# Reviewing a minibinder for an iron-molybdenum cofactor biosynthesis domain

The target, a dinitrogenase iron-molybdenum cofactor biosynthesis domain-containing protein from Pseudomonadota: MKIAIAVTSSEEDAHVDRRGARAPYYLILTTDSGLSKILSNPVSQDERRVGPQAAAFLVSEGVDEVVAGDFGPKFRAELENNKITCTEMTGTASQVIDKLMS

The starting 64-residue minibinder: MEVNIEGVRIVIRPEPRPDGLFLFLKAEGEDEAYVIYFRRRQARRMRRVVLAVVAELIERARRQ

The predicted pose of the binder on its target:
Amino acid sequence: MKIAIAVTSSEEDAHVDRRGARAPYYLILTTDSGLSKILSNPVSQDERRVGPQAAAFLVSEGVDEVVAGDFGPKFRAELENNKITCTEMTGTASQVIDKLMS
Amino acid sequence: MEVNIEGVRIVIRPEPRPDGLFLFLKAEGEDEAYVIYFRRRQARRMRRVVLAVVAELIERARRQ
């Protein structure tokens, strides 16, 4: 199972970002292995259609679930249309991974 | 800690957890990183996965 976590930075101390679609990075966790990769979000600075574009990026990464502090309605709708679960969480990236892997 | 491998400087930072270890790995100057969660008693897996991630970080740095 792959989970994308919206994160505030690509550093060790990153937090879950409230902005599901505009987060600067996503941490892509493979739960079977515990391996994750922090990728820059290619659409975080776009002016328009950020929700649908971020969802398309996450679909291309093959994720089954997205974790963020909040989801805009277009982002949530596009994710759900692609069978991707939307989950609201807060905390550091490591705290969230710990909860997801428990 | 930082290690220099094949001209690439890699930051490696462990974070112990009650049931395991988080390992953060990033090539210096890059925007992308890896985080690996190892449960206890996974020493052989940890060695294999860390070496694979290091190799990938080096390869990625060289493509730039």

The binder's fourth strand pairs with the target strand running from Gly34 to Ile38. The site also takes in the target's acidic Ser10–Glu11–Glu12 loop and the helix carrying Ser94, Ile97, Asp98 and Met101.

All structures and outcomes here are computed, and none comes from an experiment. Each variant is built on the template, the best design so far, and compared with it. Residues belong to the binder unless assigned to the target.

## E30L + V49M

Predicted affinity is higher, and this variant becomes the template. Loop position 30 makes no lasting contact as Glu or Leu. On the helix, Val49 grazes target Leu35, while the longer Met also reaches target Ser33. Elsewhere, Arg13 gains a salt bridge to target Glu12. Neither swap can be credited alone.

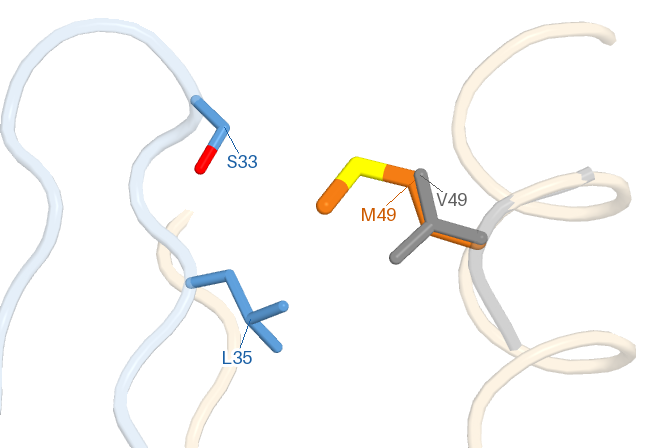
V49M beside target Ser33 and Leu35, with the old side chain in gray, the new one in orange and target residues in blue. The close-ups each come from a single predicted structure, whose polar contacts are dashed; a bond that most other predictions lack is treated as absent in the text.

## A33F + V35E + R39M + R45K

The model finds this variant far less likely to bind, and the template stands. It cannot be placed on the target with confidence. In the template, Ala33 and Val35 pair with the backbone of target Ile38 and Ser36, while Arg39 and Arg45 hydrogen-bond to the backbone of target Met101 and Ser33. Added bulk and charge along the pairing strand may be the problem.

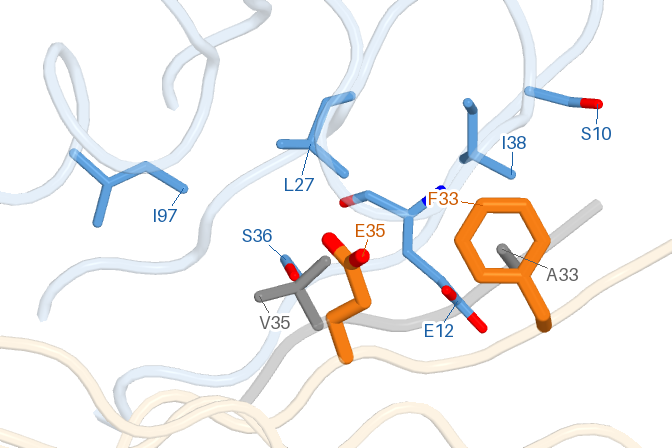
V35E and A33F, with target Leu27, Ser36, Ile38 and Ile97.

## R13V + E15D + F24I + E32F

These swaps are computed to be unfavorable and are dropped. Val13 gives up arginine's salt bridge to target Glu12, and the shorter Asp15 loses a hydrogen bond to target Ser94. Ile24 no longer covers target Ser10, and Phe32 rests on target Lys37 instead of Leu39. The cost may be spread over several positions.

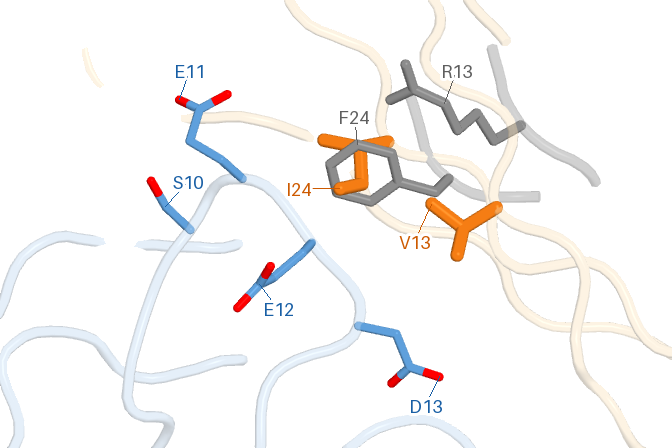
F24I and R13V, with target Ser10, Glu11, Glu12 and Asp13.

## R13M + E15S

This pair is expected to help and enters the template. Met13, on the second strand, still lies against target Glu12 without the salt bridge, while Arg9 now bridges to target Glu11 and Glu12. Ser15 trades glutamate's hydrogen bond to target Ser94 for a light touch on target Asp98. Arg9 plausibly compensates for Arg13, and removing an acid may suit this acidic surface.

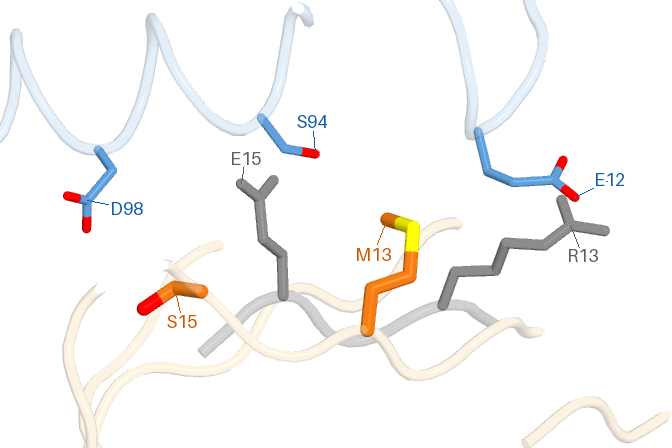
R13M and E15S near target Glu12, Ser94 and Asp98, with the old binder superimposed on the new pose.

## F24L + E32M

Predicted affinity is essentially unchanged, so the template stays. On the third strand, Leu24 keeps phenylalanine's packing against target Glu11 and Glu12 but misses Ser10. Met32 replaces a salt bridge to target Lys37 with nonpolar contact. Neither the ring nor that salt bridge appears essential, although the swaps could offset each other.

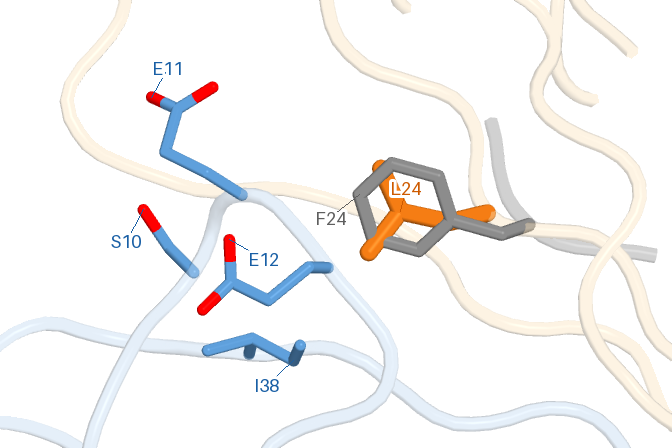
F24L, with target Ser10, Glu11, Glu12 and Ile38.

## P16T + F24R + A33L + M46L

The set is computed to be strongly unfavorable and is discarded. The binder shifts, and Arg9 loses its salt bridges. Arg24 hydrogen-bonds to the backbone of target Ser10 but stops packing on target Glu11. Leu33 keeps its backbone bond to target Ile38 without alanine's packing, suggesting a poor fit. Thr16 leaves target Asp98, and Leu46 no longer brushes target Ser33.

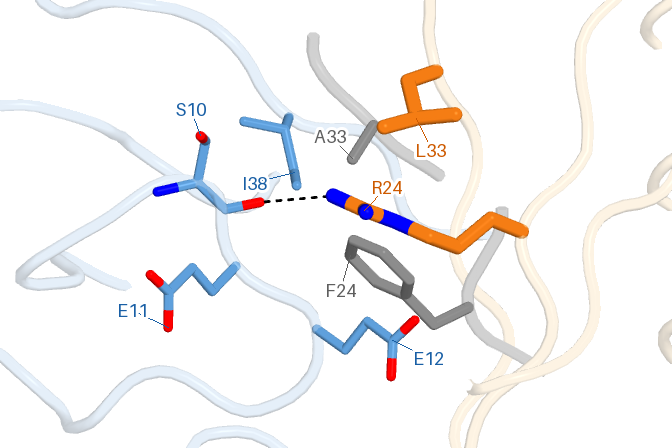
F24R and A33L, with target Ser10, Glu11, Glu12 and Ile38.

## M13F + V35I

By the model, this variant is about as likely to bind as the template, which is retained. Phe13 adds target Ser94 to the contact with Glu12. Ile35 preserves strand pairing, and its extra carbon reaches target Ile38 and Ile97. Phe22 loses contact with target Asp98, so gains and losses may cancel.

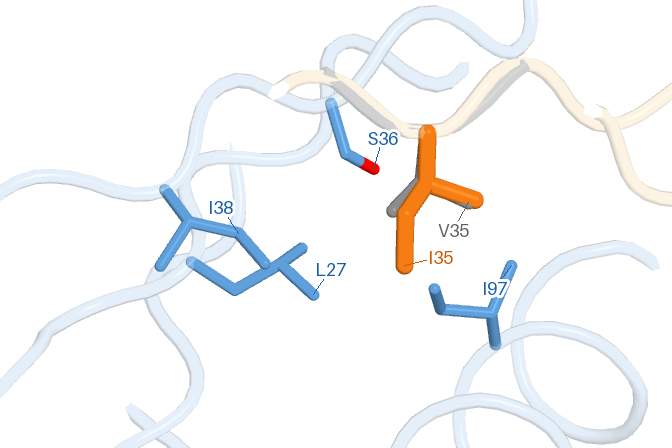
V35I, with target Leu27, Ser36, Ile38 and Ile97.

## D31I + Y37H

Predicted affinity is lower, and neither swap is kept. Ile31 still leans on target Tyr25 but loses the hydrogen bonds that Asp31 makes to it and to target Ser10. His37 retains tyrosine's backbone bond to target Gly34 and its packing on target Ile97 and Met101, but not its hydrogen bond to target Asp98. Either polar loss could contribute.

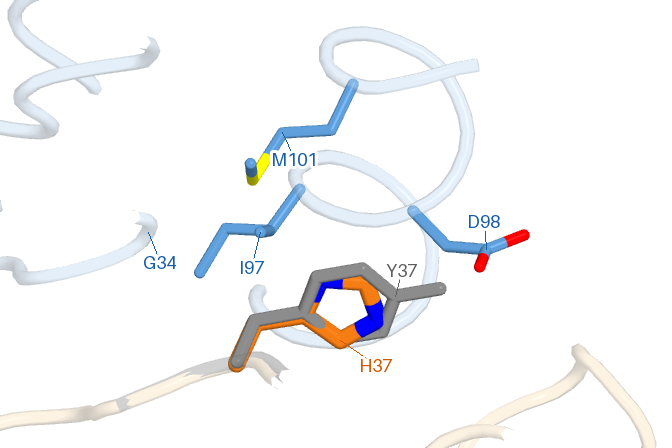
Y37H, with target Gly34, Ile97, Asp98 and Met101.

## P16E + E32V

The pair is computed to be favorable and is carried forward. Where Pro16 only packs on target Asp98, Glu16 forms a backbone hydrogen bond, and Ser15 also bonds to that aspartate. Proline lacks an amide hydrogen, so replacing it may help despite the like charges now close together. Val32 packs against target Lys37 in place of the salt bridge.

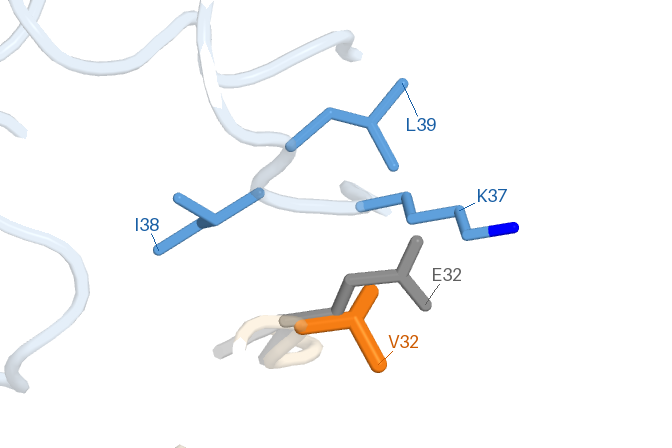
E32V, with target Lys37, Ile38 and Leu39.

## R17K + F24M + A33S + R60N

These swaps are expected to hurt badly, and the template remains. Lys17 gains a hydrogen bond to the backbone of target Asp98, and Asn60 removes a positive charge near target Lys37. Met24 loses target Ser10, as the tolerated Leu did, while Ser33 keeps alanine's contacts with target Ile38. The contacts do not explain so large a drop.

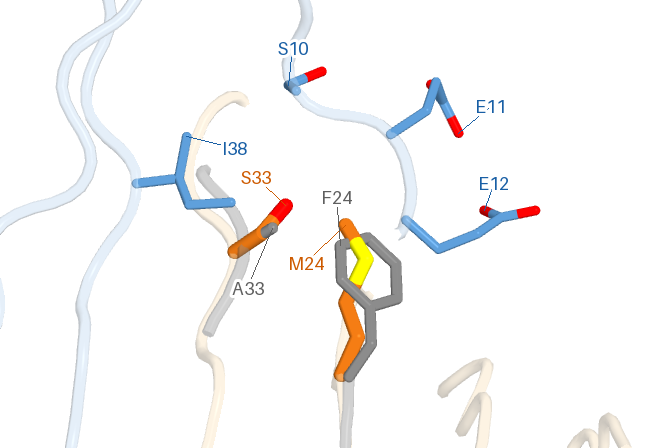
F24M and A33S, with target Ser10, Glu11, Glu12 and Ile38.

## S15N + Y37H

This variant is less likely to bind, by the model, and is set aside. Asn15 loses serine's hydrogen bond to target Asp98, and the neighboring Glu16 backbone bond goes too. His37 holds the same contacts as tyrosine does in this template. The loosened loop is the visible change, though histidine's smaller ring may also matter.

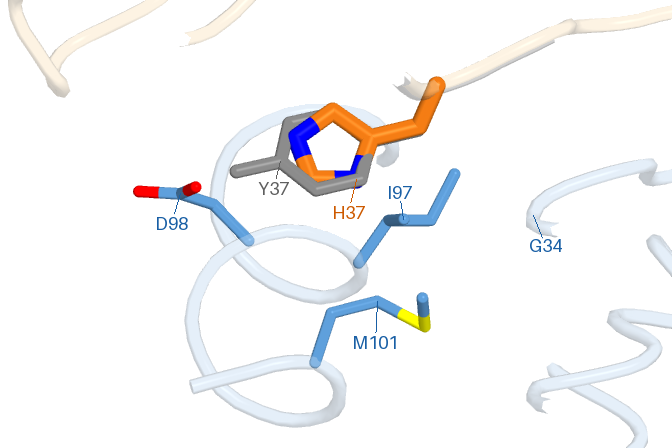
Y37H, with target Gly34, Ile97, Asp98 and Met101.

## V35I + V50A

Predicted affinity rises, and both swaps join the template. Ile35 again adds packing on target Ile38 and Ile97 while keeping the backbone bond to target Ser36. Helix position 50 stays off the interface. Better hydrophobic filling is a reasonable explanation, but V35I brought no net gain alongside M13F, so context or Ala50 may also count.

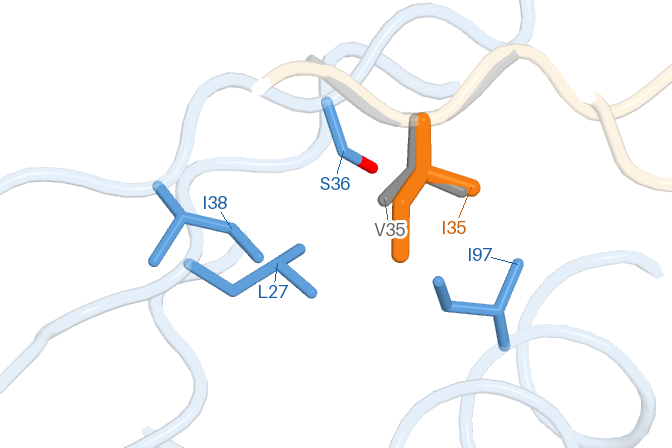
V35I, with target Leu27, Ser36, Ile38 and Ile97.

## S15A + Y37L

The model rates this pair as highly unfavorable, leaving the template in place. Ala15 has no hydroxyl to offer target Asp98, and the Glu16 backbone bond and Arg9 salt bridges disappear. Leu37 still touches target Met101 but loses Ile97. Weakening both the loop and the packing against the target helix probably outweighs a new salt bridge from Arg17 to target Asp98.

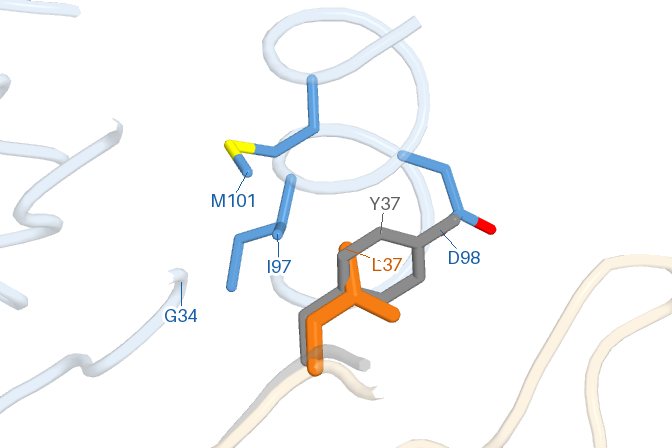
Y37L, with target Gly34, Ile97, Asp98 and Met101.

## A33G + R45F

Both swaps are dropped, as together they are expected to hurt. Gly33 still pairs with target Ile38 but has no methyl group to pack against it, and glycine tends to weaken strands. On the helix, Phe45 loses arginine's packing and hydrogen bond at target Ser33. Either change could be responsible.

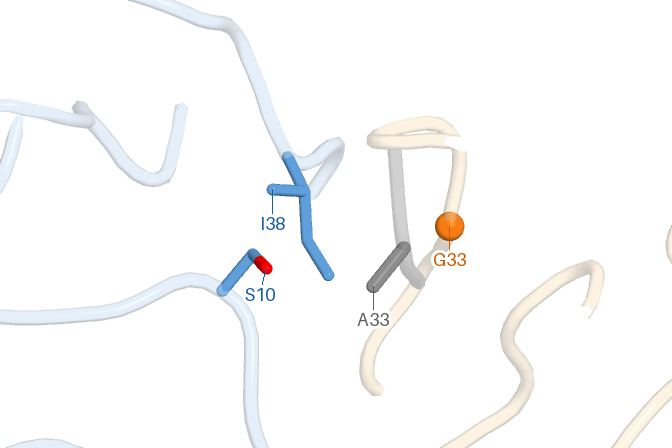
A33G, with target Ser10 and Ile38.

## N4T + G20H + E28P + M46A

By the model, this variant is more likely to bind, and it becomes the template. None of these positions has a persistent target contact before or after. Tyr37, however, now packs on and hydrogen-bonds to target Asp98. The effect may be indirect: threonine suits strands, proline stiffens loops and alanine suits helices.

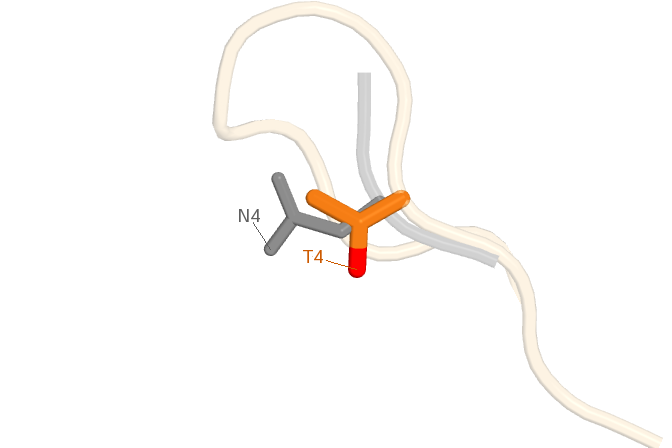
N4T, with no target residue near enough to be drawn.

## M49L + R60V

The computed effect is neutral, and the template is unchanged. Leu49 keeps methionine's packing on target Leu35 but not on Ser33. Val60 removes the like-charge approach to target Lys37. Both helix changes may be minor, or they may balance out.

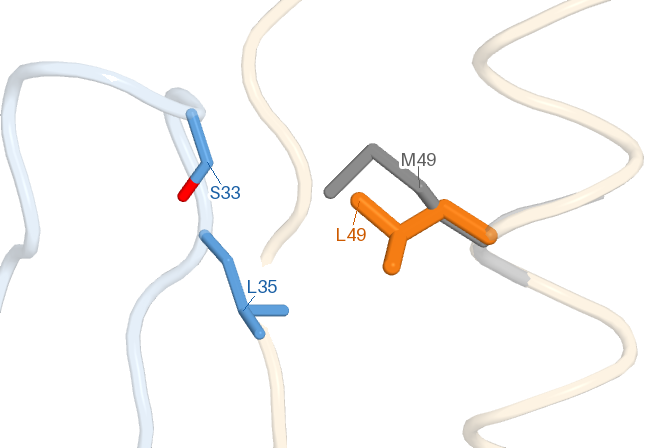
M49L, with target Ser33 and Leu35.

## R9Y + F24I

Predicted affinity falls sharply, so the pair is not adopted. Tyr9 only skims target Glu12, where arginine bridges to both Glu11 and Glu12. Ile24 keeps target Glu12 but loses Ser10 and Glu11. The binder appears to give up charge pairing and packing on the same acidic loop.

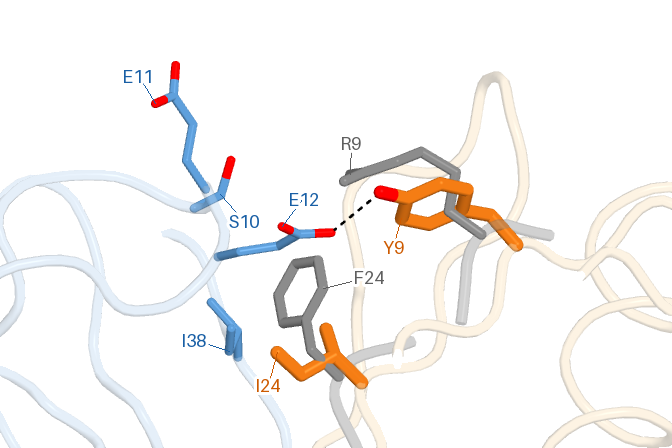
F24I and R9Y, with target Ser10, Glu11, Glu12 and Ile38.

## R9E + R45E

These charge reversals are computed to be unfavorable and are not kept. Glu9 loses the salt bridges to target Glu11 and Glu12, which would be expected to repel it. Lys26 also loosens its hold on that loop. Glu45 gives up only a faint contact with target Ser33, making position 9 the likelier cause.

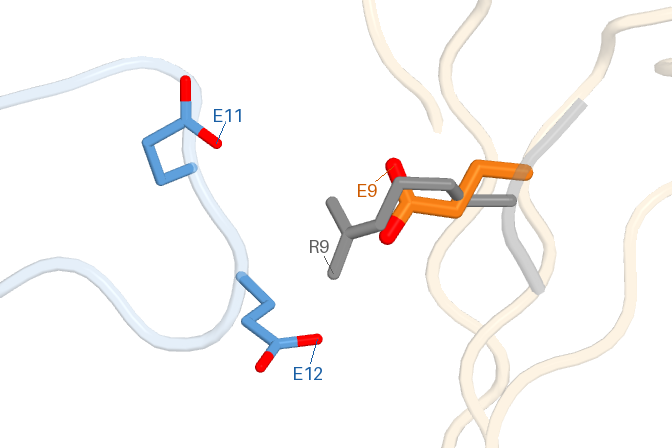
R9E, with target Glu11 and Glu12.

## I36F + Y37F + M49L + R60Y

This variant is much less likely to bind, by the model, and the template holds. Phe36 packs more fully on target Gly34 and Leu35. Phe37 retains most of tyrosine's packing but cannot hydrogen-bond to target Asp98, and the Glu16 backbone bond there also goes. Leu49 only grazes target Leu35, and Tyr60 makes no lasting contact. The missing hydroxyl and crowding by Phe36 are both plausible causes.

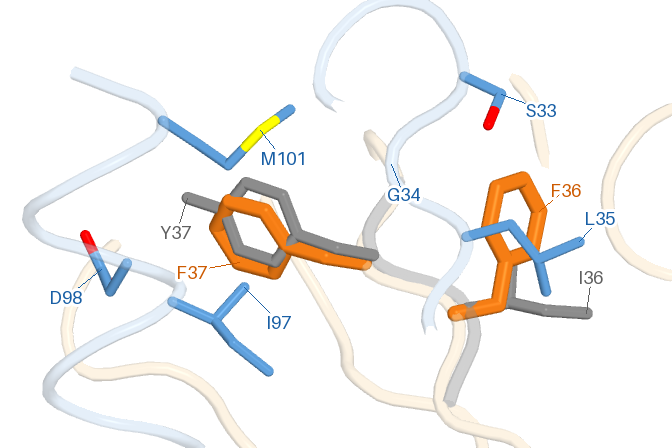
Y37F and I36F, with target Gly34, Leu35, Ile97, Asp98 and Met101.

## The resulting design

The best design carries N4T + R13M + E15S + P16E + G20H + E28P + E30L + E32V + V35I + M46A + V49M + V50A. Its predicted affinity is far higher than that of the starting design, and its interface is modelled with confidence.

Its sequence: MEVTIEGVRIVIMPSERPDHLFLFLKAPGLDVAYIIYFRRRQARRARRMALAVVAELIERARRQ

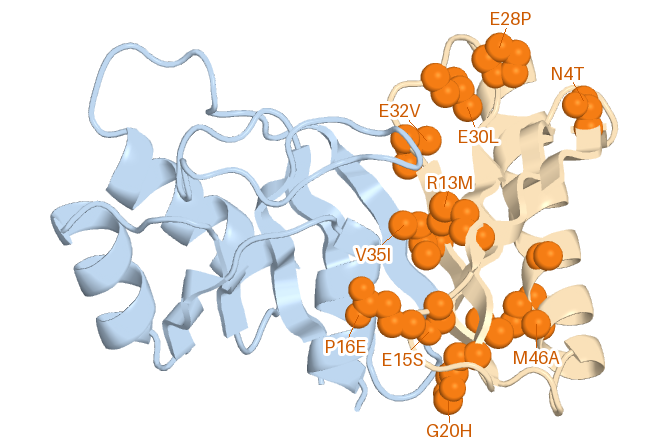
The whole final complex, with the target in pale blue, the binder in pale orange and side chains that differ from the start as orange spheres.

## What this target wants

Every variant combines swaps, so these preferences are inferences. The predictions favor a binder strand paired with target Gly34, Ser36 and Ile38. Along it, they favor small Ala33 against target Ile38, branched hydrophobic Ile35 toward target Ile97, and Tyr37, whose ring covers target Ile97 and Met101 while its hydroxyl can reach Asp98. Every variant that replaces Ala33 or Tyr37 is predicted to bind less well.

At the target's acidic loop, the predictions favor positive Arg9 and Lys26, with nonpolar packing from Met13 and Phe24. Leu appears tolerable at position 24, whereas variants with Ile, Met or Arg there fare worse. At the target helix, they favor hydrogen bonds to Asp98 from the Ser15 hydroxyl and Glu16 backbone, with the unaltered Phe22 packing alongside.

The model argues against removing the positive charge at 9, adding bulk at 33, putting an acid at 35, and replacing Ser15 with Asn or Ala. Arg45 also looks safer kept, while removing Arg60 shows no computed benefit.